Researcher: The target is a carrier domain-containing protein from Micromonosporaceae: MDNAFDESTGYAIIAAMAPHPLPRIGAETHLRDDLMFDSIRLIELAIALERQFLLPSLDLNESTDLTTAGDVLNLVRQQLKTGGGA

The starting nanobody, numbered sequentially like the target, is: QVQLVESGGALVQPGGSLRLSCAASGFTSSYSAMSWYRQAPGKEREWVAAIALGTGHTSYEDSVKGRFTISRDDARNTVYLQMNSLKPEDTAVYYCARVEFRDGETYAYWGQGTQVTVSS

The two are predicted to dock like this:
Amino acid sequence: MDNAFDESTGYAIIAAMAPHPLPRIGAETHLRDDLMFDSIRLIELAIALERQFLLPSLDLNESTDLTTAGDVLNLVRQQLKTGGGA
Amino acid sequence: QVQLVESGGALVQPGGSLRLSCAASGFTSSYSAMSWYRQAPGKEREWVAAIALGTGHTSYEDSVKGRFTISRDDARNTVYLQMNSLKPEDTAVYYCARVEFRDGETYAYWGQGTQVTVSS
């Protein structure tokens, strides 16, 4: 998968902050069901990603289509493309 | 070949301080994040702190905020956890974790842990 941002760093941050760490994670890994993120921990994750990628506010607790690590990084990618980053 | 070695665990009185070290060797790529976890007997391993290496952004579990500081020394390939104002509930084996990304997935590497005991 070709992308304009450092996806590997994004996945590494998610894995390093996981309440329930797994030996391996990828795009299909569920944030809440597999890694046990809760609403508070998702806020902390959002702050880390905002700082890493120089983005404005990320809302990872809006629950519609943000269920996996891949979903989170797709949101980051989209915000970088639309000028959401600083 | 790859190795993480934690050190610095000790018996300390409540209110005391310790600094844990996590030295990495044998890794061929830059890590993007490292973290500390801890596990008390009979409990699940819990996340304590993490550091993102690009920006140096740090994150902490609520019960340790203001008491613990994660930091890094890239020249020594080492991450630290400075623990101040230690409480009996901080008693645990402390593990560091290093995350690498390869082939579309992350891989987590763990040390063997270092024992911290806070008691009189």
């Amino acid at each position: 998968m070709d992308n304009a941002f450092d996806e590997s760093t994004g996945y590494a941050i998610i894995a390093a902050m996981a309440p329930h760490p797994l030996p391996r994670i990828g795009a299909e890994t569920h944030l809440r069901d597999d890694l046990m993120f809760d609403s508070i921990r998702l806020i902390e994750l959002a702050i880390a990603l905002e700082r890493q990628f120089l983005l404005p506010s990320l809302d990872l607790n809006e629950s519609t289509d943000l269920t996996t690590a891949g979903d989170v990084l797709n949101l980051v990618r989209q915000q970088l493309k639309t000028g959401g980053g600083a | 070949q790859v190795q993480l070695v934690e050190s610095g665990g000790a018996l300390v009185q409540p209110g005391g301080s310790l600094r844990l070290s996590c030295a990495a060797s044998g890794f061929t790529s830059s890590y993007s994040a490292m973290s500390w976890y801890r596990q008390a007997p009979g409990k699940e391993r819990e996340w304590v702190a993490a550091i993102a290496l690009g920006t140096g952004h740090t994150s902490y579990e609520d019960s340790v905020k203001g008491r613990f500081t994660i930091s890094r020394d890239d020249a020594r390939n080492t991450v630290y956890l400075q623990m101040n104002s230690l409480k009996p509930e901080d008693t645990a084996v402390y593990y560091c974790a290093r995350v690498e990304f390869r082939d579309g997935e992350t891989y987590a590497y763990w040390g063997q842990g270092t024992q911290v005991t806070v008691s009189s």

Modeller: All structures and binding changes here are predicted, not measured.

Researcher: Say we put Y31G/T55S into the binder. Gain, loss, or no real change in binding?

Modeller: A predicted gain. In CDR2, T55 only grazes the target's R51 and Q52, whereas S55 packs against R51, perhaps because losing a methyl group lets it settle closer. Binder position 31 has no steady contact either way. Neither edit can be credited alone, and both enter the reference, the best design so far.

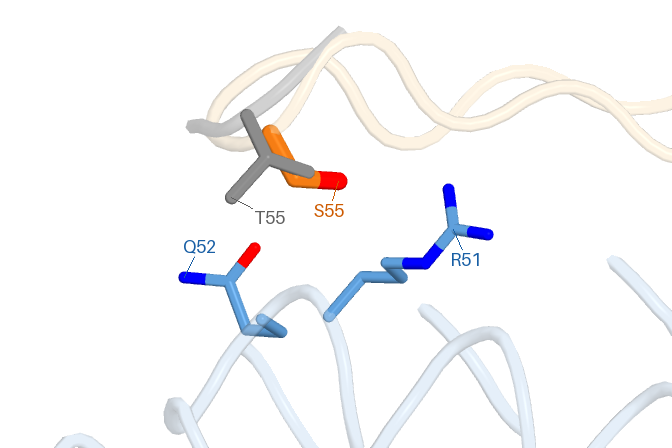
T55S beside target R51 and Q52, with the old side chain gray, the new one orange and target residues blue. Here and below, any dashes link polar atoms that lie close in one sampled model; only those that persist from model to model count as bonds in the text.

Researcher: Does G54Y make this a better or a worse binder?

Modeller: A far worse one, by prediction. G54 brushes target Q52, while the tyrosine skims D6 and T9 instead. Binder S32 loses its packing on target T9, and S55 on R51, although E105 gains a salt bridge to target R24. The ring may unsettle neighbouring loops while offering little contact itself. The reference keeps G54.

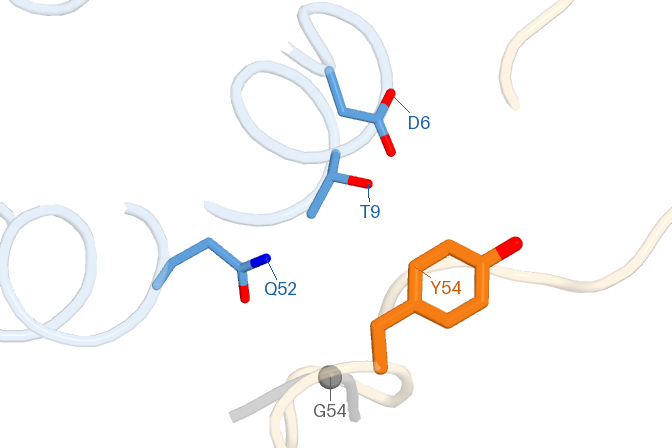
G54Y with target D6, T9 and Q52.

Researcher: Which direction does affinity move with S35F/A108W?

Modeller: Sharply downward in the prediction. In the reference, S35 touches target A16 and hydrogen-bonds to its backbone, and A108 makes a backbone hydrogen bond with target P23. The variant cannot be placed reliably, so its contacts are unknown. Crowding by either aromatic ring is plausible, and neither edit is kept.

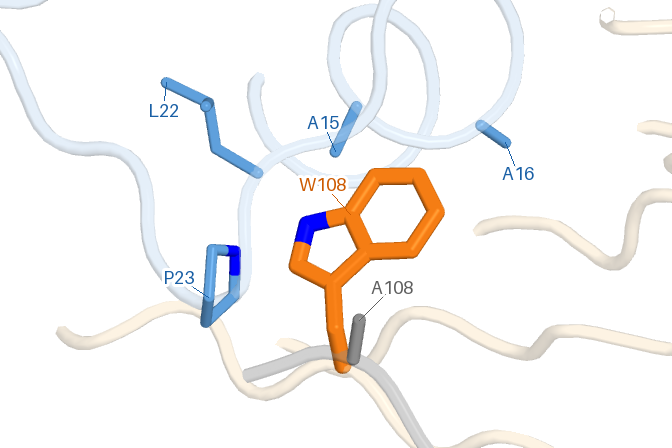
A108W laid onto the earlier design's pose, with target A15, A16, L22 and P23.

Researcher: Suppose we introduce A52I/D103G. Gain, loss, or no real change?

Modeller: A computed gain. Like the alanine, I52 rests against target I13, and a larger aliphatic side chain may cover that hydrophobic residue better. Binder position 103 has no steady contact before or after. Elsewhere, binder H57 gains a hydrogen bond to target R51, and A50 and A108 gain packing on target A16 and P23, respectively. A16 loses its hydrogen bond from binder S35 and its contact with V99. The edits' contributions cannot be separated, and both join the reference.

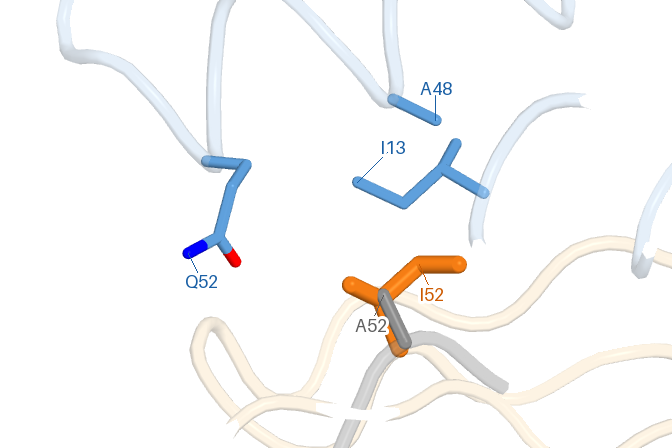
A52I with target I13, A48 and Q52.

Researcher: Would S35L/T106W give a better or a worse binder?

Modeller: A much worse one is expected, so the reference stands. S35 lies against target A16, while T106 fits against target Y11 and I25 and hydrogen-bonds to the I25 backbone through both its backbone and its hydroxyl. No dependable binding pose emerges for the variant. Tryptophan lacks that hydroxyl, and either replacement could be too bulky.

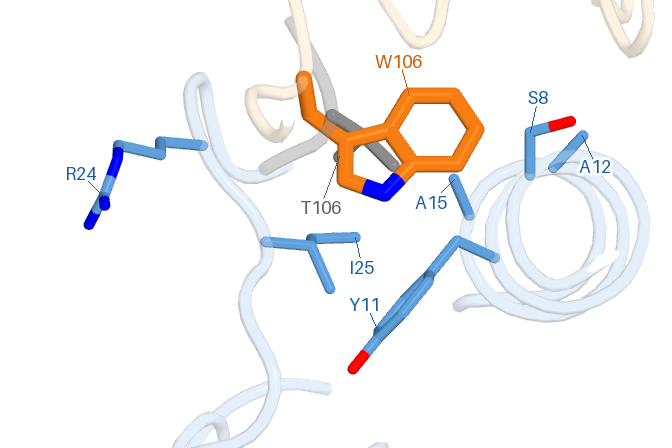
T106W with target S8, Y11, A12, A15, R24 and I25.

Researcher: Where does affinity go with V99I/T106I?

Modeller: Steeply downward, as modelled. I99 adds target A16 to the valine's contacts with A12 and A15. I106 keeps target Y11 and I25 and adds A12, but loses the side-chain hydrogen bond to I25, and binder A108 stops packing on target P23. Extra hydrophobic contact may not repay the lost hydrogen bond, though I99 could also be responsible. Both edits are dropped.

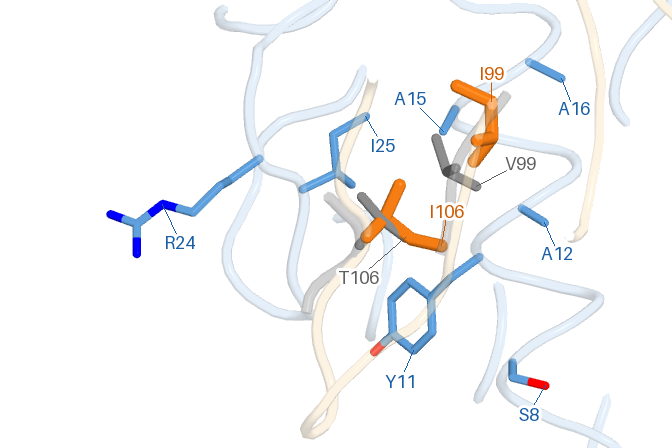
V99I/T106I with target S8, Y11, A12, A15, A16, R24 and I25.

Researcher: Say we make S30N/E105Q. Does binding gain, lose, or hold?

Modeller: No real change is predicted. Binder position 30 has no steady contact with either residue. E105 leans on target I25, whereas Q105 only skims R24, I25 and G26, and binder A50 loses contact with target A16. The charge at 105 seems dispensable here. The reference is unchanged.

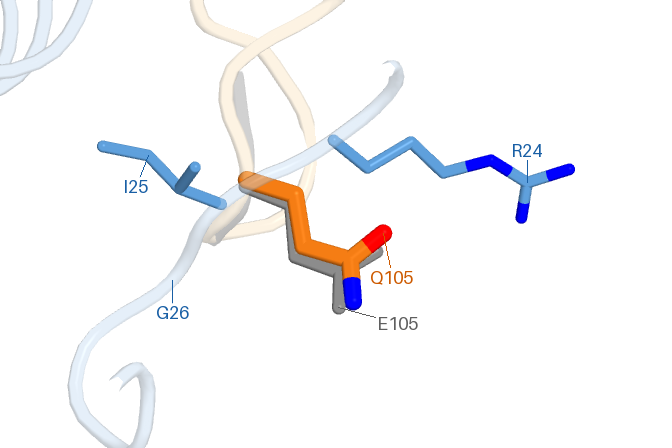
E105Q with target R24, I25 and G26.

Researcher: How would you assess G54Y/F101V, better or worse?

Modeller: Worse in the prediction, so neither is kept. This time Y54 packs against target Q52. F101 spans target S8 and Y11, but valine reaches only S8. Binder S35 regains its hydrogen bond to target A16, while binder A50 and A108 lose packing. Losing the aromatic contact may hurt, but G54Y is unfavourable alone in an earlier reference, so F101V cannot be singled out.

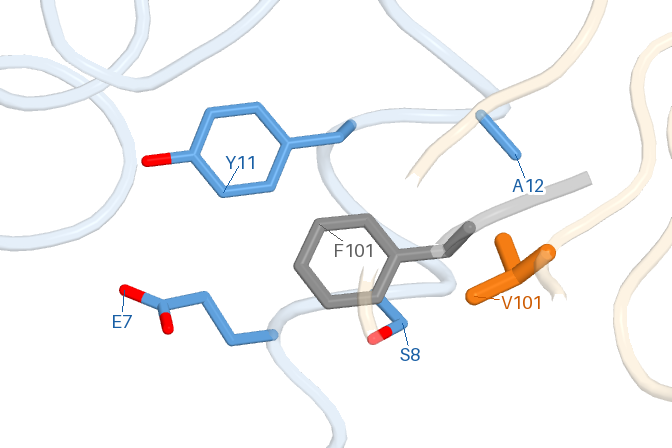
F101V with target E7, S8, Y11 and A12.

Researcher: Which way does G31H/I52W move affinity?

Modeller: Far downward, by prediction, and the reference stays. G31 has no steady contact and I52 sits against target I13, but the variant has no trustworthy pose to compare. A space that accepts alanine or isoleucine may be too tight for tryptophan, although an effect of H31 cannot be excluded.

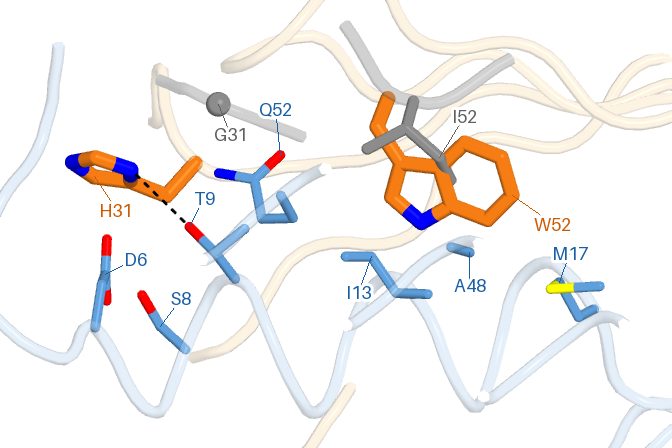
G31H/I52W with target D6, S8, T9, I13, M17, A48 and Q52.

Researcher: Suppose the binder carries S35K/Y107F. Gain, loss, or no real change?

Modeller: A large predicted loss. The reference sets S35 against target A16 and Y107 against target R24, while the variant's placement is too uncertain to read. Y107F removes only a hydroxyl, whereas lysine brings length and charge beside a small nonpolar residue. I suspect position 35, since every variant enlarging it fares badly, though it never changes alone. Neither edit carries forward.

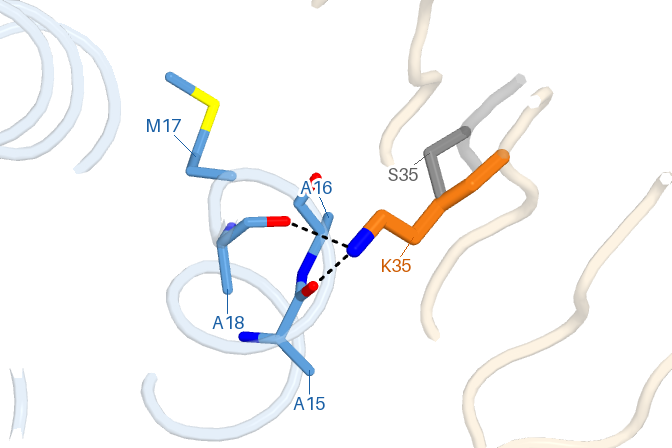
S35K with target A15, A16, M17 and A18.

Researcher: Does A108D turn this into a better or a worse binder?

Modeller: A better one, as computed, and it becomes the reference. This CDR3 residue still packs on target P23 but loses its backbone hydrogen bond there, while binder F101 gains contact with target E7. Aspartate may suit the positive charge of nearby target R24, but no salt bridge appears, so the contacts do not fully explain the gain.

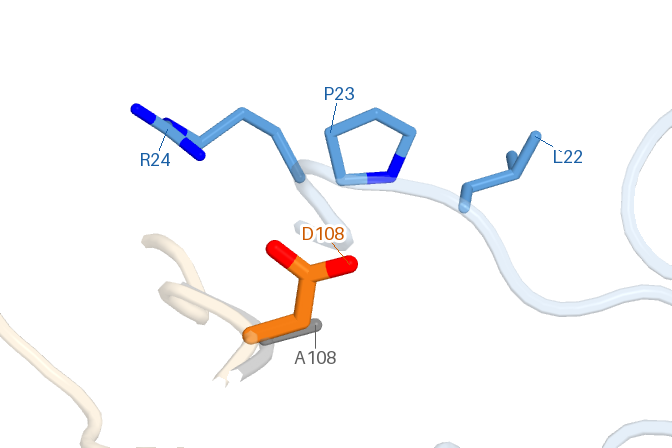
A108D with target L22, P23 and R24.

Researcher: And which direction does affinity take with D108L?

Modeller: Downward in the model. Leucine keeps target P23, adds P21 and restores the backbone hydrogen bond. However, binder S35 and A50 come away from target A16, and F101 from target E7. The closer local fit seems to cost contact along the target's helix. D108 stays.

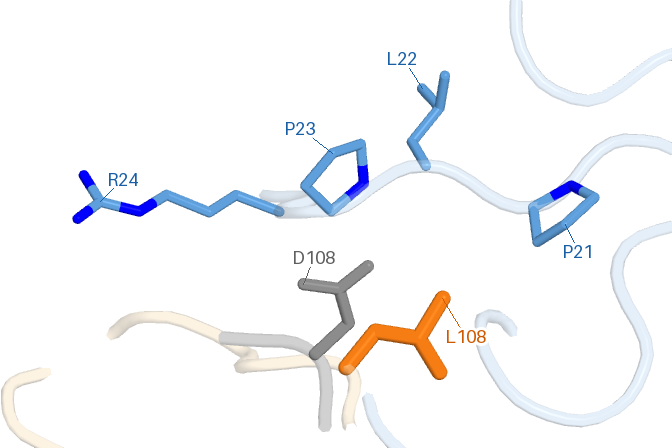
D108L with target P21, L22, P23 and R24.

Researcher: Say we engineer in H57Q/Y107E. Gain, loss, or neither?

Modeller: A predicted loss. H57 packs on target A48 and R51 and hydrogen-bonds to R51. Q57 still touches R51 but bonds to the backbone of A48 and Q52 instead. E107 replaces packing on target R24 with a salt bridge. Binder S55 gains a hydrogen bond to target Q52 and T106 reaches target A15, yet binder S32 loses its hold on T9, and K65 its salt bridge to E44. The new contacts apparently do not offset those lost, so the reference stands.

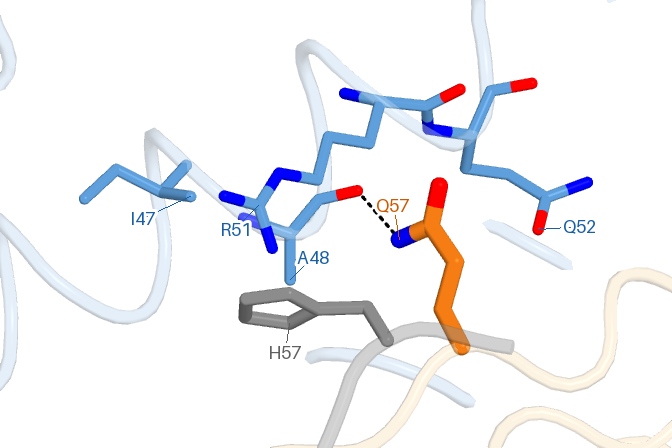
H57Q with target I47, A48, R51 and Q52.

Researcher: Is the binder better or worse with V99A/D108M?

Modeller: Neither; it is predicted to stay comparable. A99 keeps target A12 but gives up A15, which M108 now touches, while trading packing on target P23 for a backbone hydrogen bond. Binder S35 gains a hydrogen bond to target A16, and E105 a salt bridge to R24. Binder F101 loses target E7 and Y11, and S32 its hydrogen bond to T9. These shifts may cancel out, and the reference is retained.

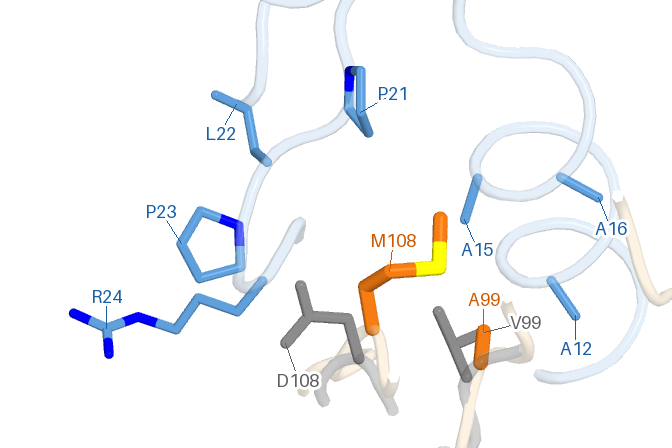
V99A/D108M with target A12, A15, A16, P21, L22, P23 and R24.

Researcher: Where does A33F/F101V take affinity?

Modeller: A long way down, by prediction. In the reference, A33 lightly touches target A12 and A16, and F101 covers target E7, S8 and Y11. The variant finds no convincing pose. A ring at 33 may collide with the helix, while valine at 101 would cover less of it. Both are left out.

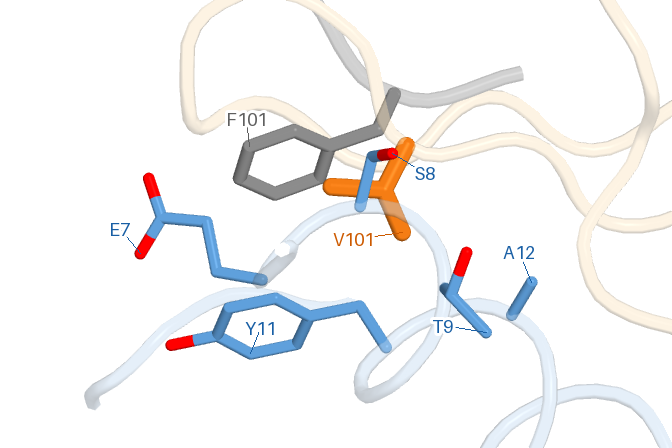
F101V laid onto the earlier design's pose, with target E7, S8, T9, Y11 and A12.

Researcher: Suppose we make A50V/Y107V. Gain, loss, or no real change?

Modeller: A large computed loss, and neither edit is adopted. V50 keeps target A16 and adds M17, but V107 gives up the tyrosine's packing on target R24 and merely grazes P23. Binder S35 trades packing on A16 for a hydrogen bond, F101 loses target E7, and E105 gains a salt bridge to R24. Crowding near A16, losing the ring against R24, or both could explain it.

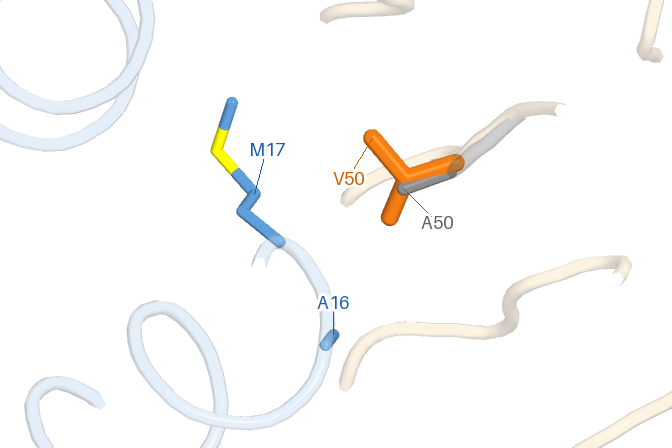
A50V with target A16 and M17.

Researcher: Which design comes out best overall?

Modeller: The one carrying Y31G/A52I/T55S/D103G/A108D, which has a confidently modelled interface and is predicted to bind far better than the start: QVQLVESGGALVQPGGSLRLSCAASGFTSSGSAMSWYRQAPGKEREWVAAIILGSGHTSYEDSVKGRFTISRDDARNTVYLQMNSLKPEDTAVYYCARVEFRGGETYDYWGQGTQVTVSS

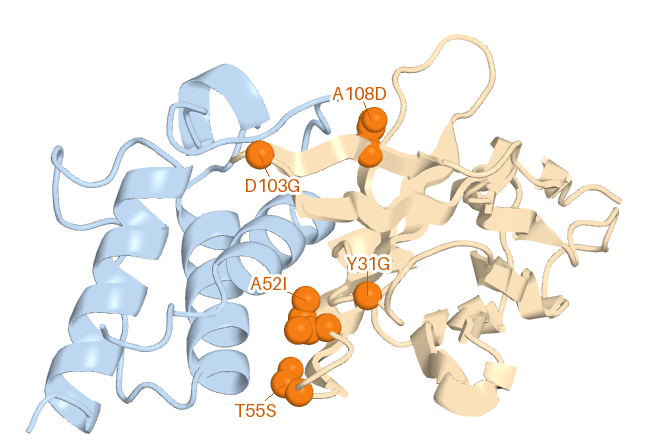
The whole final complex, with the target pale blue, the binder pale orange and side chains that differ from the start as orange spheres.

Researcher: What does this target want from a binder?

Modeller: The predictions favour small binder residues, A33, S35 and A50, facing the target's helix around A16. Around them, hydrophobic I52 meets target I13, V99 meets A12 and A15, and aromatic F101 reaches Y11. Framework Y37, W47 and W110, never varied, contribute packing on target M17, P21 and R41, with Y37 and W47 also bonding to the target's backbone.

Along the target's loop, the preferred design has T106 offering a hydroxyl to the I25 backbone, aromatic Y107 against R24, and aspartate rather than alanine or leucine at 108, beside P23. Polar contacts complete the interface: binder S55 and H57 at target R51, S32 at T9, and K65 at E44.

The predictions disfavour tyrosine at binder position 54. With less certainty, because those edits come in pairs, they also argue against bulk at 33, 35 or 50, tryptophan at 52, and removing T106's hydroxyl or the rings at 101 and 107. They favour preserving the fit across the whole interface over adding contacts at one spot.